# Designing a minibinder for pyruvate kinase

The target is pyruvate kinase from Sphingomonas segetis.

Target sequence: MHGDRSHFTVTRPDPTTADALAESAKNIAATVTAAAIICFTSSGSTARRVARERPSVPLLVLTPKIETARRLGLLWGTHAVHTRDVESFEDMVAKAKRMALRHNIAKAGDRVIIIAGVPFRTPGSTNVLHVVRVTGDELKGYSH

Starting binder: MSEREKVFKLFLKLVDKILKQALKAGKMSEKEAKKYRKKAEKAMKKADKAGGIDDLIFIFSLPLF

This is the structural model for those sequences.
């Protein structure tokens, strides 16, 4: 019980839970003046829920499905990027930071809000909300 | 109200929404919800001492019973 993380368990994801996370992502992003909300999604459902909230900050969508990236590219205020799937929570956070820097959505010192579903490859799940700071060093490990 | 206090309030509001949904669905007793709410509050105060809001992670996963 020495965790620095809040842990809350529900029997299965509820659509109203995903809506609550999307609303909270918008409100927290405004409060901390986040550079972006970053959404990992396979189906695009999480991204659509966040976009519906009309956040005041850009929405960066990372998806392993090219079809999802193409469809989401049509949404206002949305940057959709096709990328390899992530293998772990740490991989997801690192990729979110790197892509925000690479696409000039965030710069060193900015905060970003990550919204996603774990475990990965669980369709329709939205259950992670993470506030994280981008340091700028994230690109050094992935140059060329 | 500080940026930090505003963020903690928003996270607790999210926890309260999720607990309300779980109570309504019959998936959690009021006693369990109250206990979890205090746990979330305690975790946020601990995160505040450790470094503030930059490491806050909320993971809402399926129960293992």
């Amino acid at each position: 019980m020495h965790g620095d993380r809040s842990h809350f368990t529900v029997t299965r994801p509820d659509p109203t839970t995903a809506d609550a996370l999307a609303e909270s992502a918008k409100n927290i992003a405004a409060t901390v003046t986040a550079a972006a909300i970053i959404c990992f999604t396979s189906s695009g459902s999480t991204a659509r829920r966040v976009a519906r909230e009309r956040p005041s900050v850009p929405l960066l969508v990372l998806t392993p499905k090219i079809e999802t990236a193409r469809r989401l590219g049509l949404l206002w205020g949305t940057h959709a990027v096709h990328t390899r799937d992530v293998e772990s929570f740490e991989d997801m956070v690192a990729k979110a930071k790197r892509m925000a820097l690479r696409h000039n959505i965030a710069k060193a010192g900015d905060r970003v809000i990550i919204i996603a579903g774990v475990p990965f490859r669980t369709p329709g799940s939205t259950n992670v909300l993470h506030v994280v700071r981008v340091t700028g060093d994230e690109l050094k490990g992935y140059s060329h | 109200m500080s940026e930090r206090e505003k963020v903690f309030k928003l996270f607790l509001k999210l926890v309260d929404k999720i607990l309300k949904q779980a109570l309504k669905a019959g998936k959690m007793s009021e006693k369990e919800a109250k206990k979890y709410r205090k746990k979330a509050e305690k975790a946020m105060k601990k995160a505040d001492k450790a470094g503030g809001i930059d490491d806050l992670i909320f993971i809402f996963s399926l129960p293992l019973f």

All structures and binding effects here are computed estimates that experiments would have to confirm.

## Mutant 1

Problem: What do I57E and P63A do to the starting binder?

Solution: Predicted stability hardly changes, so the start remains the running best. The pose shifts, but Glu57 in the binder's strand meets target Phe89 and His130 as isoleucine did. Ala63 loses proline's contact with target Thr9, which seems dispensable.

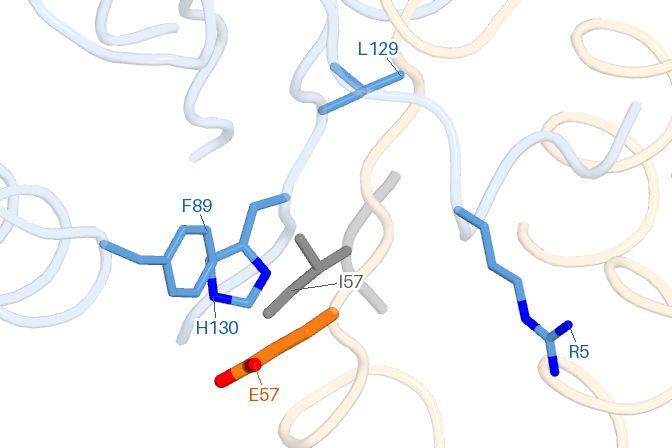
I57E near target Phe89 and His130, with the old side chain gray, the new orange and target residues blue. Only one of the repeated predictions is pictured each time, with dashes for its possible hydrogen bonds; some don't hold up in repeat predictions, and the text doesn't count them.

## Mutant 2

Problem: How do F11Q and S61D fare?

Solution: They are predicted to destabilize the complex greatly, leaving no reliable pose. Binder Phe11, in the first helix, lay against target Ile28, Leu129 and Val131, while Ser61 only grazed the target. Polar glutamine probably suits that hydrophobic patch poorly.

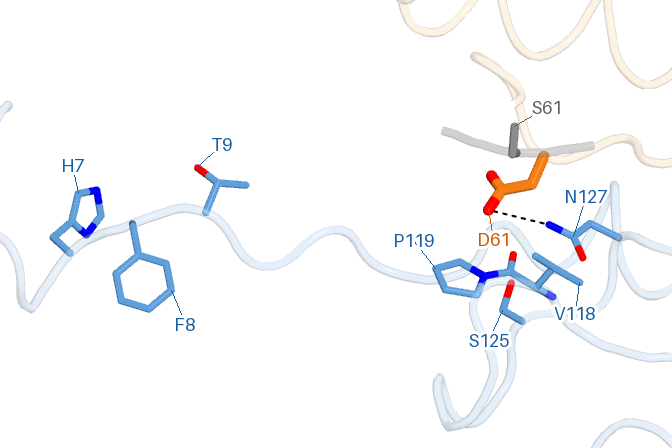
S61D near target Phe8, Thr9 and Asn127.

## Mutant 3

Problem: What follows from E3D and D54G?

Solution: Destabilization is predicted, and the pose is uncertain. Binder Glu3 and Asp54 both formed salt bridges with target Arg111, and Asp54 another with target Arg133. Glycine cannot supply that charge, a likely cost.

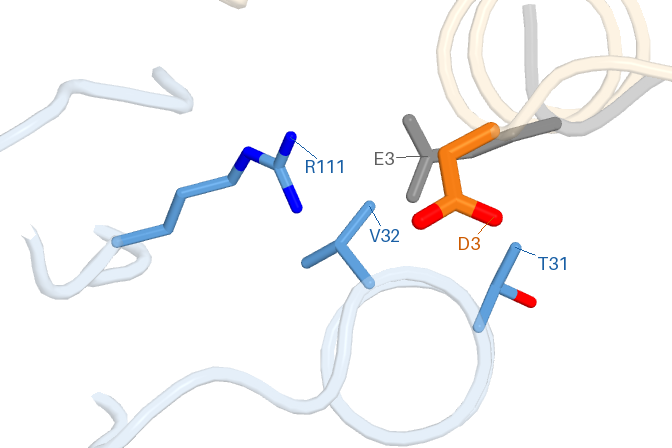
E3D near target Val32 and Arg111.

## Mutant 4

Problem: What about A43Q and D55V?

Solution: The pair is predicted to be neutral. Binder position 43, in the second helix, makes no lasting target contact, and loop position 55 only brushes target His130 and Val131 with either side chain.

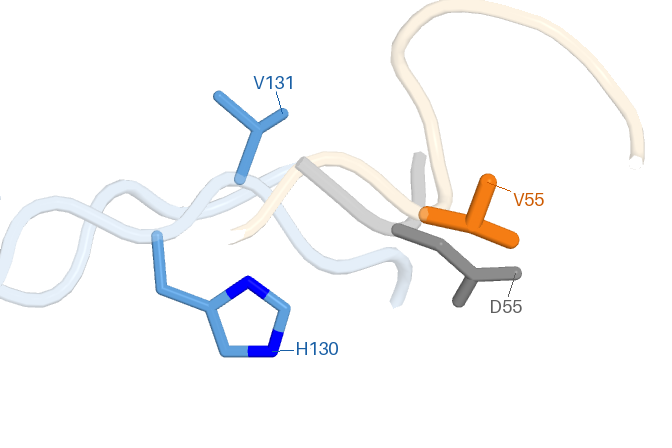
D55V near target His130 and Val131.

## Mutant 5

Problem: How do the strand swaps F58Q and I59T fare?

Solution: Predicted stability stays similar. In a shifted pose, binder position 58 loses its backbone hydrogen bond to target Leu129, and position 59 its faint contacts. The contacts do not explain this tolerance.

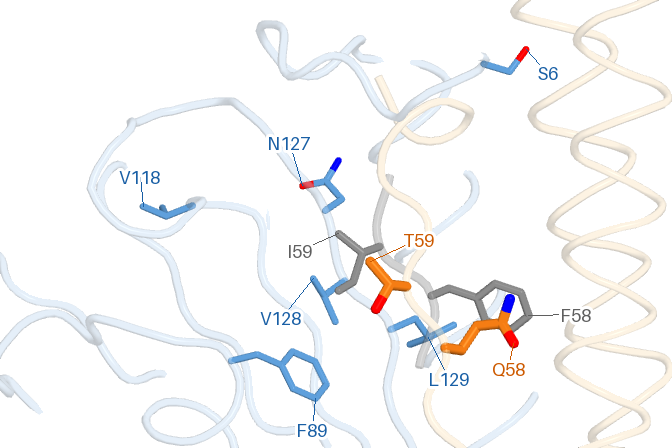
F58Q and I59T near target Val128 and Leu129.

## Mutant 6

Problem: What do L10F, D54N, L56I and F58V do together?

Solution: Strong destabilization is predicted, with no dependable pose. Binder Leu10 rested on target Asn27 and Ile28, while Leu56 and Phe58 hydrogen-bonded to the target strand. Neutralizing binder Asp54 beside two target arginines may hurt, but no swap is isolated.

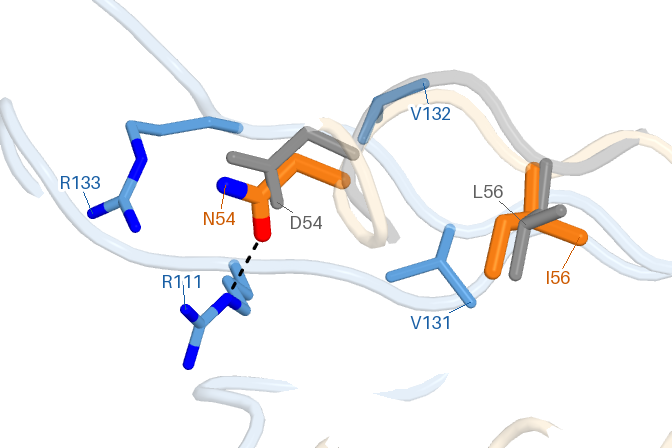
D54N and L56I near target Arg111, Val131 and Arg133.

## Mutant 7

Problem: What results from F11E, I53L, D54Y and F60P?

Solution: The set is predicted to destabilize the complex severely, and the binder cannot be placed reliably. Plausibly, its Glu11 brings charge to a hydrophobic patch and Tyr54 forfeits the salt bridges. Pro60 also lacks an amide hydrogen, which could disrupt backbone pairing with target Asn127.

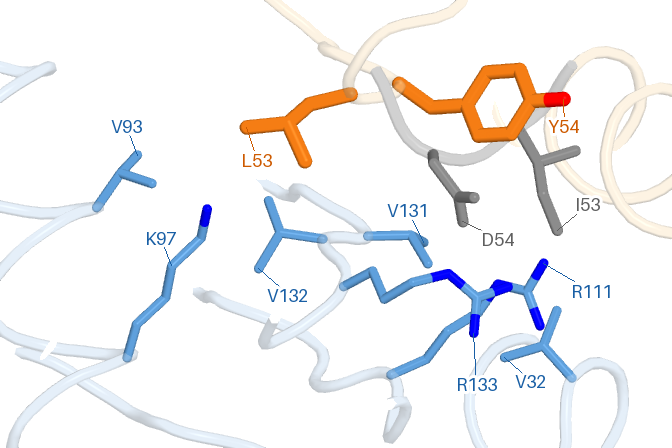
D54Y and I53L near target Val32, Arg111 and Arg133.

## Mutant 8

Problem: How do E3L and I18V in the first helix fare?

Solution: They are predicted to stabilize the complex and become the running best. As the pose shifts, binder Leu3 gives up glutamate's salt bridge to target Arg111, keeps target Val32 and adds Thr31, whose methyl groups may favor a nonpolar partner. Binder Val18 retains isoleucine's contact with target Thr17.

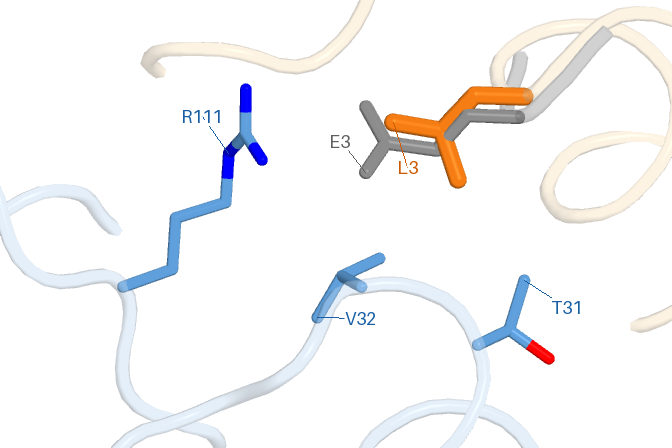
E3L near target Thr31, Val32 and Arg111.

## Mutant 9

Problem: What follows from L3Y and I59W?

Solution: Predicted stability falls sharply. Binder Tyr3 leaves target Thr31 and Val32 to hydrogen-bond with Arg111. Binder Trp59 presses on target Phe89, Val118 and Val128, where isoleucine only grazed Phe89. Despite the added contacts, the bulkier rings may force a poorer pose.

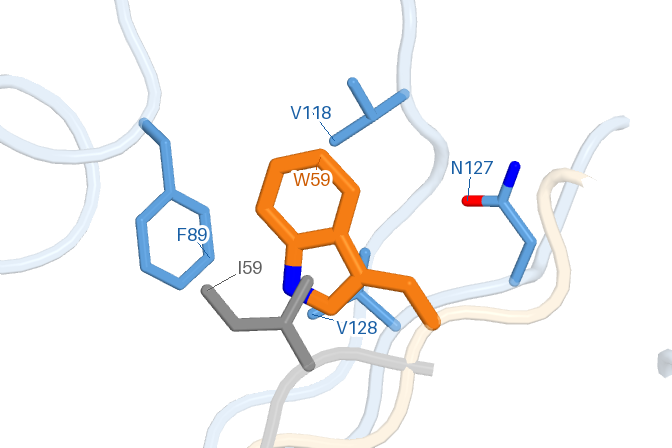
I59W near target Phe89, Val118 and Val128.

## Mutant 10

Problem: What about I59V and F65M?

Solution: Little change is predicted, so neither is kept. Binder Val59 trades a faint contact with target Phe89 for packing against Val128, and the binder's terminal residue stays unengaged.

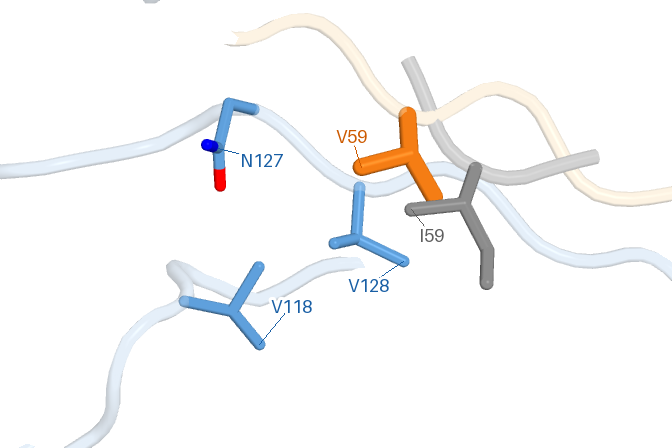
I59V near target Val128, with the old binder overlaid on the new pose.

## Mutant 11

Problem: What do the loop swaps I53A and L56R do?

Solution: They are predicted to destabilize the complex greatly, and no trustworthy pose emerges. Alanine probably loses binder Ile53's packing against target Val32 and Arg111. Binder Leu56 made only light contact, but arginine there might be repelled by the target's arginines.

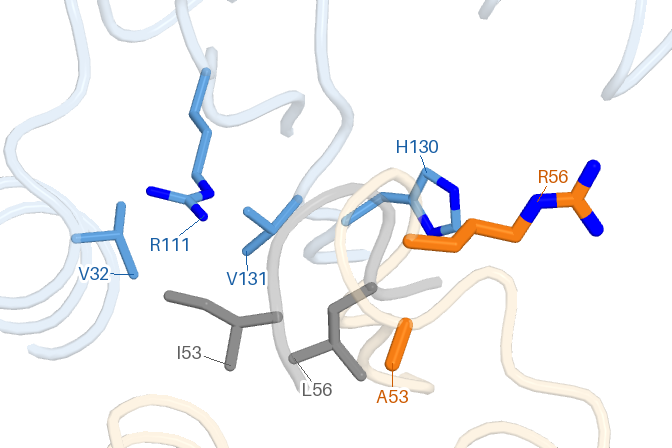
L56R and I53A near target Val32, Arg111 and His130.

## Mutant 12

Problem: How do L56M and I57V fare?

Solution: Stabilization is predicted, and both join the running best. The pose shifts, and binder Met56 recovers the backbone hydrogen bonds to target His130 and Val131 seen in the starting design. Binder Val57 stays against target His130. Better strand pairing may explain the gain.

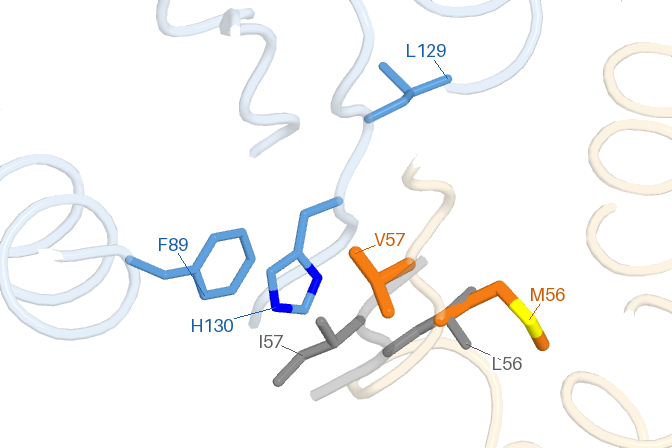
I57V and L56M near target Phe89 and His130, with the old binder overlaid on the new pose.

## Mutant 13

Problem: What results from K6E, I59V, F60V and L62M?

Solution: The combination is predicted to destabilize the complex. Binder Glu6 still touches target Thr31, and Met62 remains peripheral. However, Val59 loses target Phe89 and Val60 loses a hydrogen bond to target Asn127, possibly outweighing new packing elsewhere.

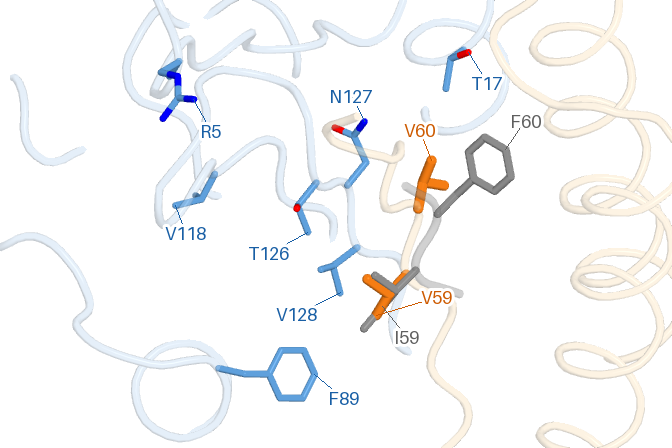
I59V and F60V near target Phe89, Asn127 and Val128.

## Mutant 14

Problem: What about D55S and I59Y?

Solution: These swaps are predicted to stabilize the complex and are carried forward. Binder position 55 still only skims the target. Tyr59 keeps target Val128 and exchanges Phe89 for Val118, while binder Phe58 gains target Asn127. Tyrosine may fit this nonpolar surface well, though removing aspartate's charge could also contribute.

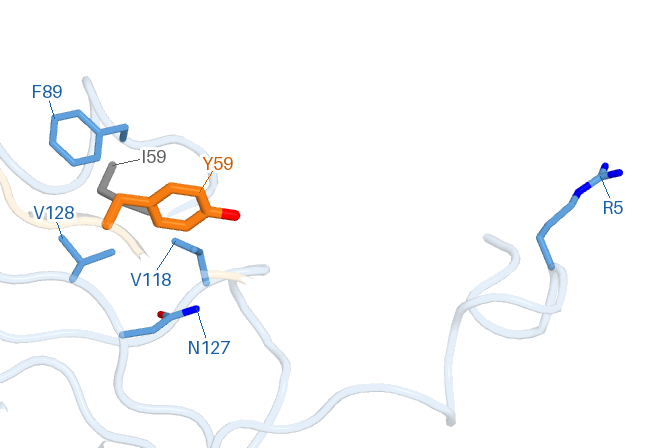
I59Y near target Phe89, Val118 and Val128.

## Mutant 15

Problem: What do L14Y, V18F, M56L and F58L do together?

Solution: A large destabilization is predicted. Binder Leu14 nestled against target Ala20, Leu21 and Ser24, but tyrosine keeps only Ser24, perhaps being too large. Binder Leu58 loses the ring's contacts with target Leu21 and Asn127. Phe18 adds target Thr16 and Leu56 retains its backbone bonds, apparently without compensating.

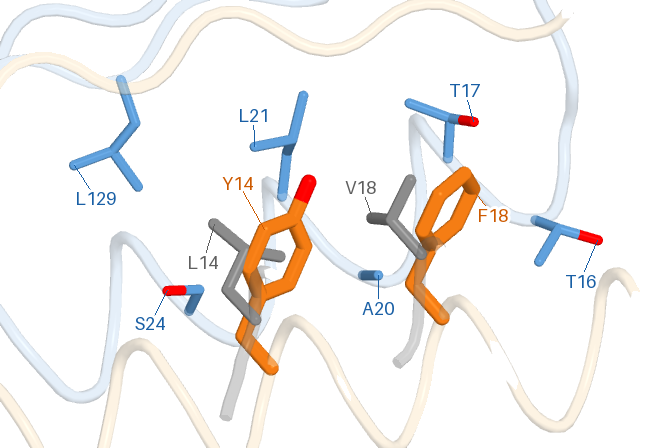
L14Y and V18F near target Thr17, Ala20, Leu21 and Ser24.

## Mutant 16

Problem: How do S29T and K39R fare?

Solution: Predicted stability is essentially unchanged, and neither is kept. Both swaps are conservative, and neither binder position engages the target before or after.

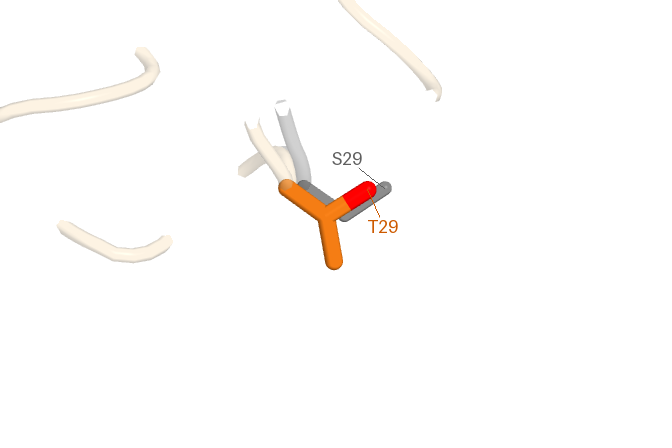
S29T, with no target residue close enough to draw.

## Mutant 17

Problem: What follows from D54E, S55A, F58Y and L62I?

Solution: They are predicted to destabilize the complex substantially. Binder Glu54 preserves the salt bridges, but the pose shifts, Met56 loses its backbone bond to target Val131, and Tyr58 no longer lies against target Leu21 and Asn127. Binder positions 55 and 62 lose only faint contacts. The longer acid may displace the loop.

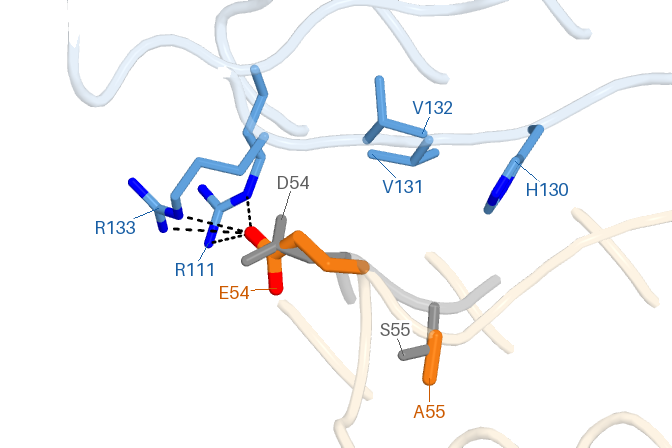
D54E and S55A near target Arg111, Val131 and Arg133.

## Mutant 18

Problem: What results from F8L, Q21S, M44L and D48L?

Solution: The set is predicted to stabilize the complex and becomes the running best. Binder Ser21 touches target Thr16 as glutamine did, and the other three, all helical, make no lasting target contact. Binder Phe11 regains target Leu129, suggesting an indirect adjustment, though the cause is unclear.

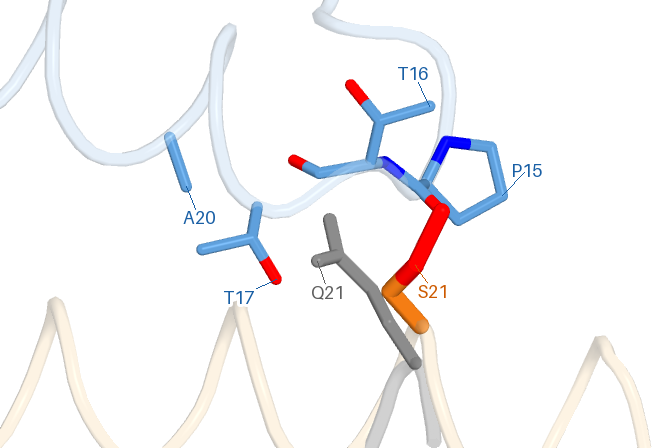
Q21S near target Thr16 and Thr17.

## Mutant 19

Problem: What do F11I and F60T do?

Solution: Destabilization is predicted. Binder Ile11 merely grazes target Ile28, where phenylalanine covered Ile28, Leu129 and Val131. Binder Thr60 gains target Thr17 and Leu21 but loses a hydrogen bond to Asn127. Hydrophobicity alone seems insufficient at binder position 11.

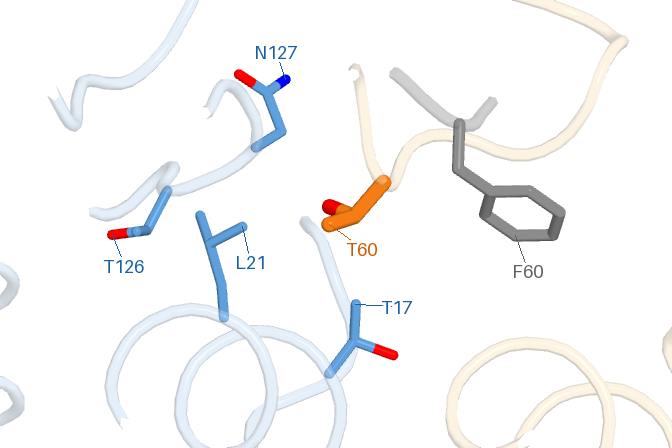
F60T near target Thr17, Leu21 and Asn127, with the old binder overlaid on the new pose.

## What the target wants

Mutant 18 is the overall best, predicted to form a far more stable complex than the start. It carries E3L, F8L, I18V, Q21S, M44L, D48L, D55S, L56M, I57V and I59Y.

Final binder: MSLREKVLKLFLKLVDKVLKSALKAGKMSEKEAKKYRKKAEKALKKALKAGGIDSMVFYFSLPLF

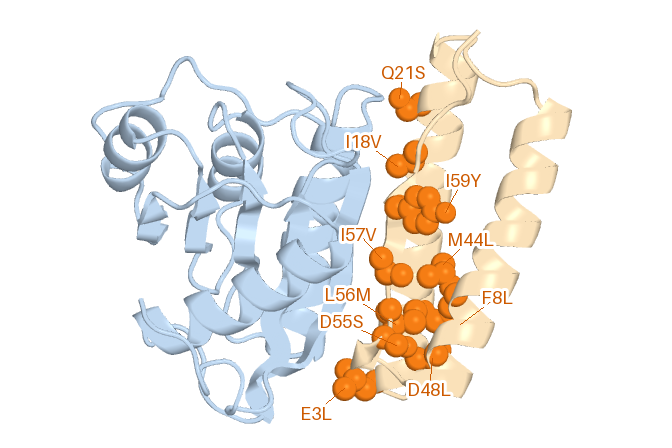
The final complex, with the target pale blue, the binder pale orange and changed side chains as orange spheres.

The predictions favor a nonpolar helix face, with binder Leu3, Leu10, Phe11 and Leu14 covering the target's helix and neighboring strand. In the binder's loop, they favor hydrophobic Ile53 and the short acid Asp54, which pairs with target Arg111 and Arg133. Binder Met56, Phe58 and Phe60 then bond through their backbones to target Val131, Leu129 and Asn127, while aromatic Tyr59 rests on target Val128.

Because swaps always came in groups, individual preferences are inferences. The predictions argue most consistently against replacing binder Phe11 or Asp54, and more tentatively against tyrosine at 3 or 14, alanine at 53, arginine at 56 and tryptophan at 59.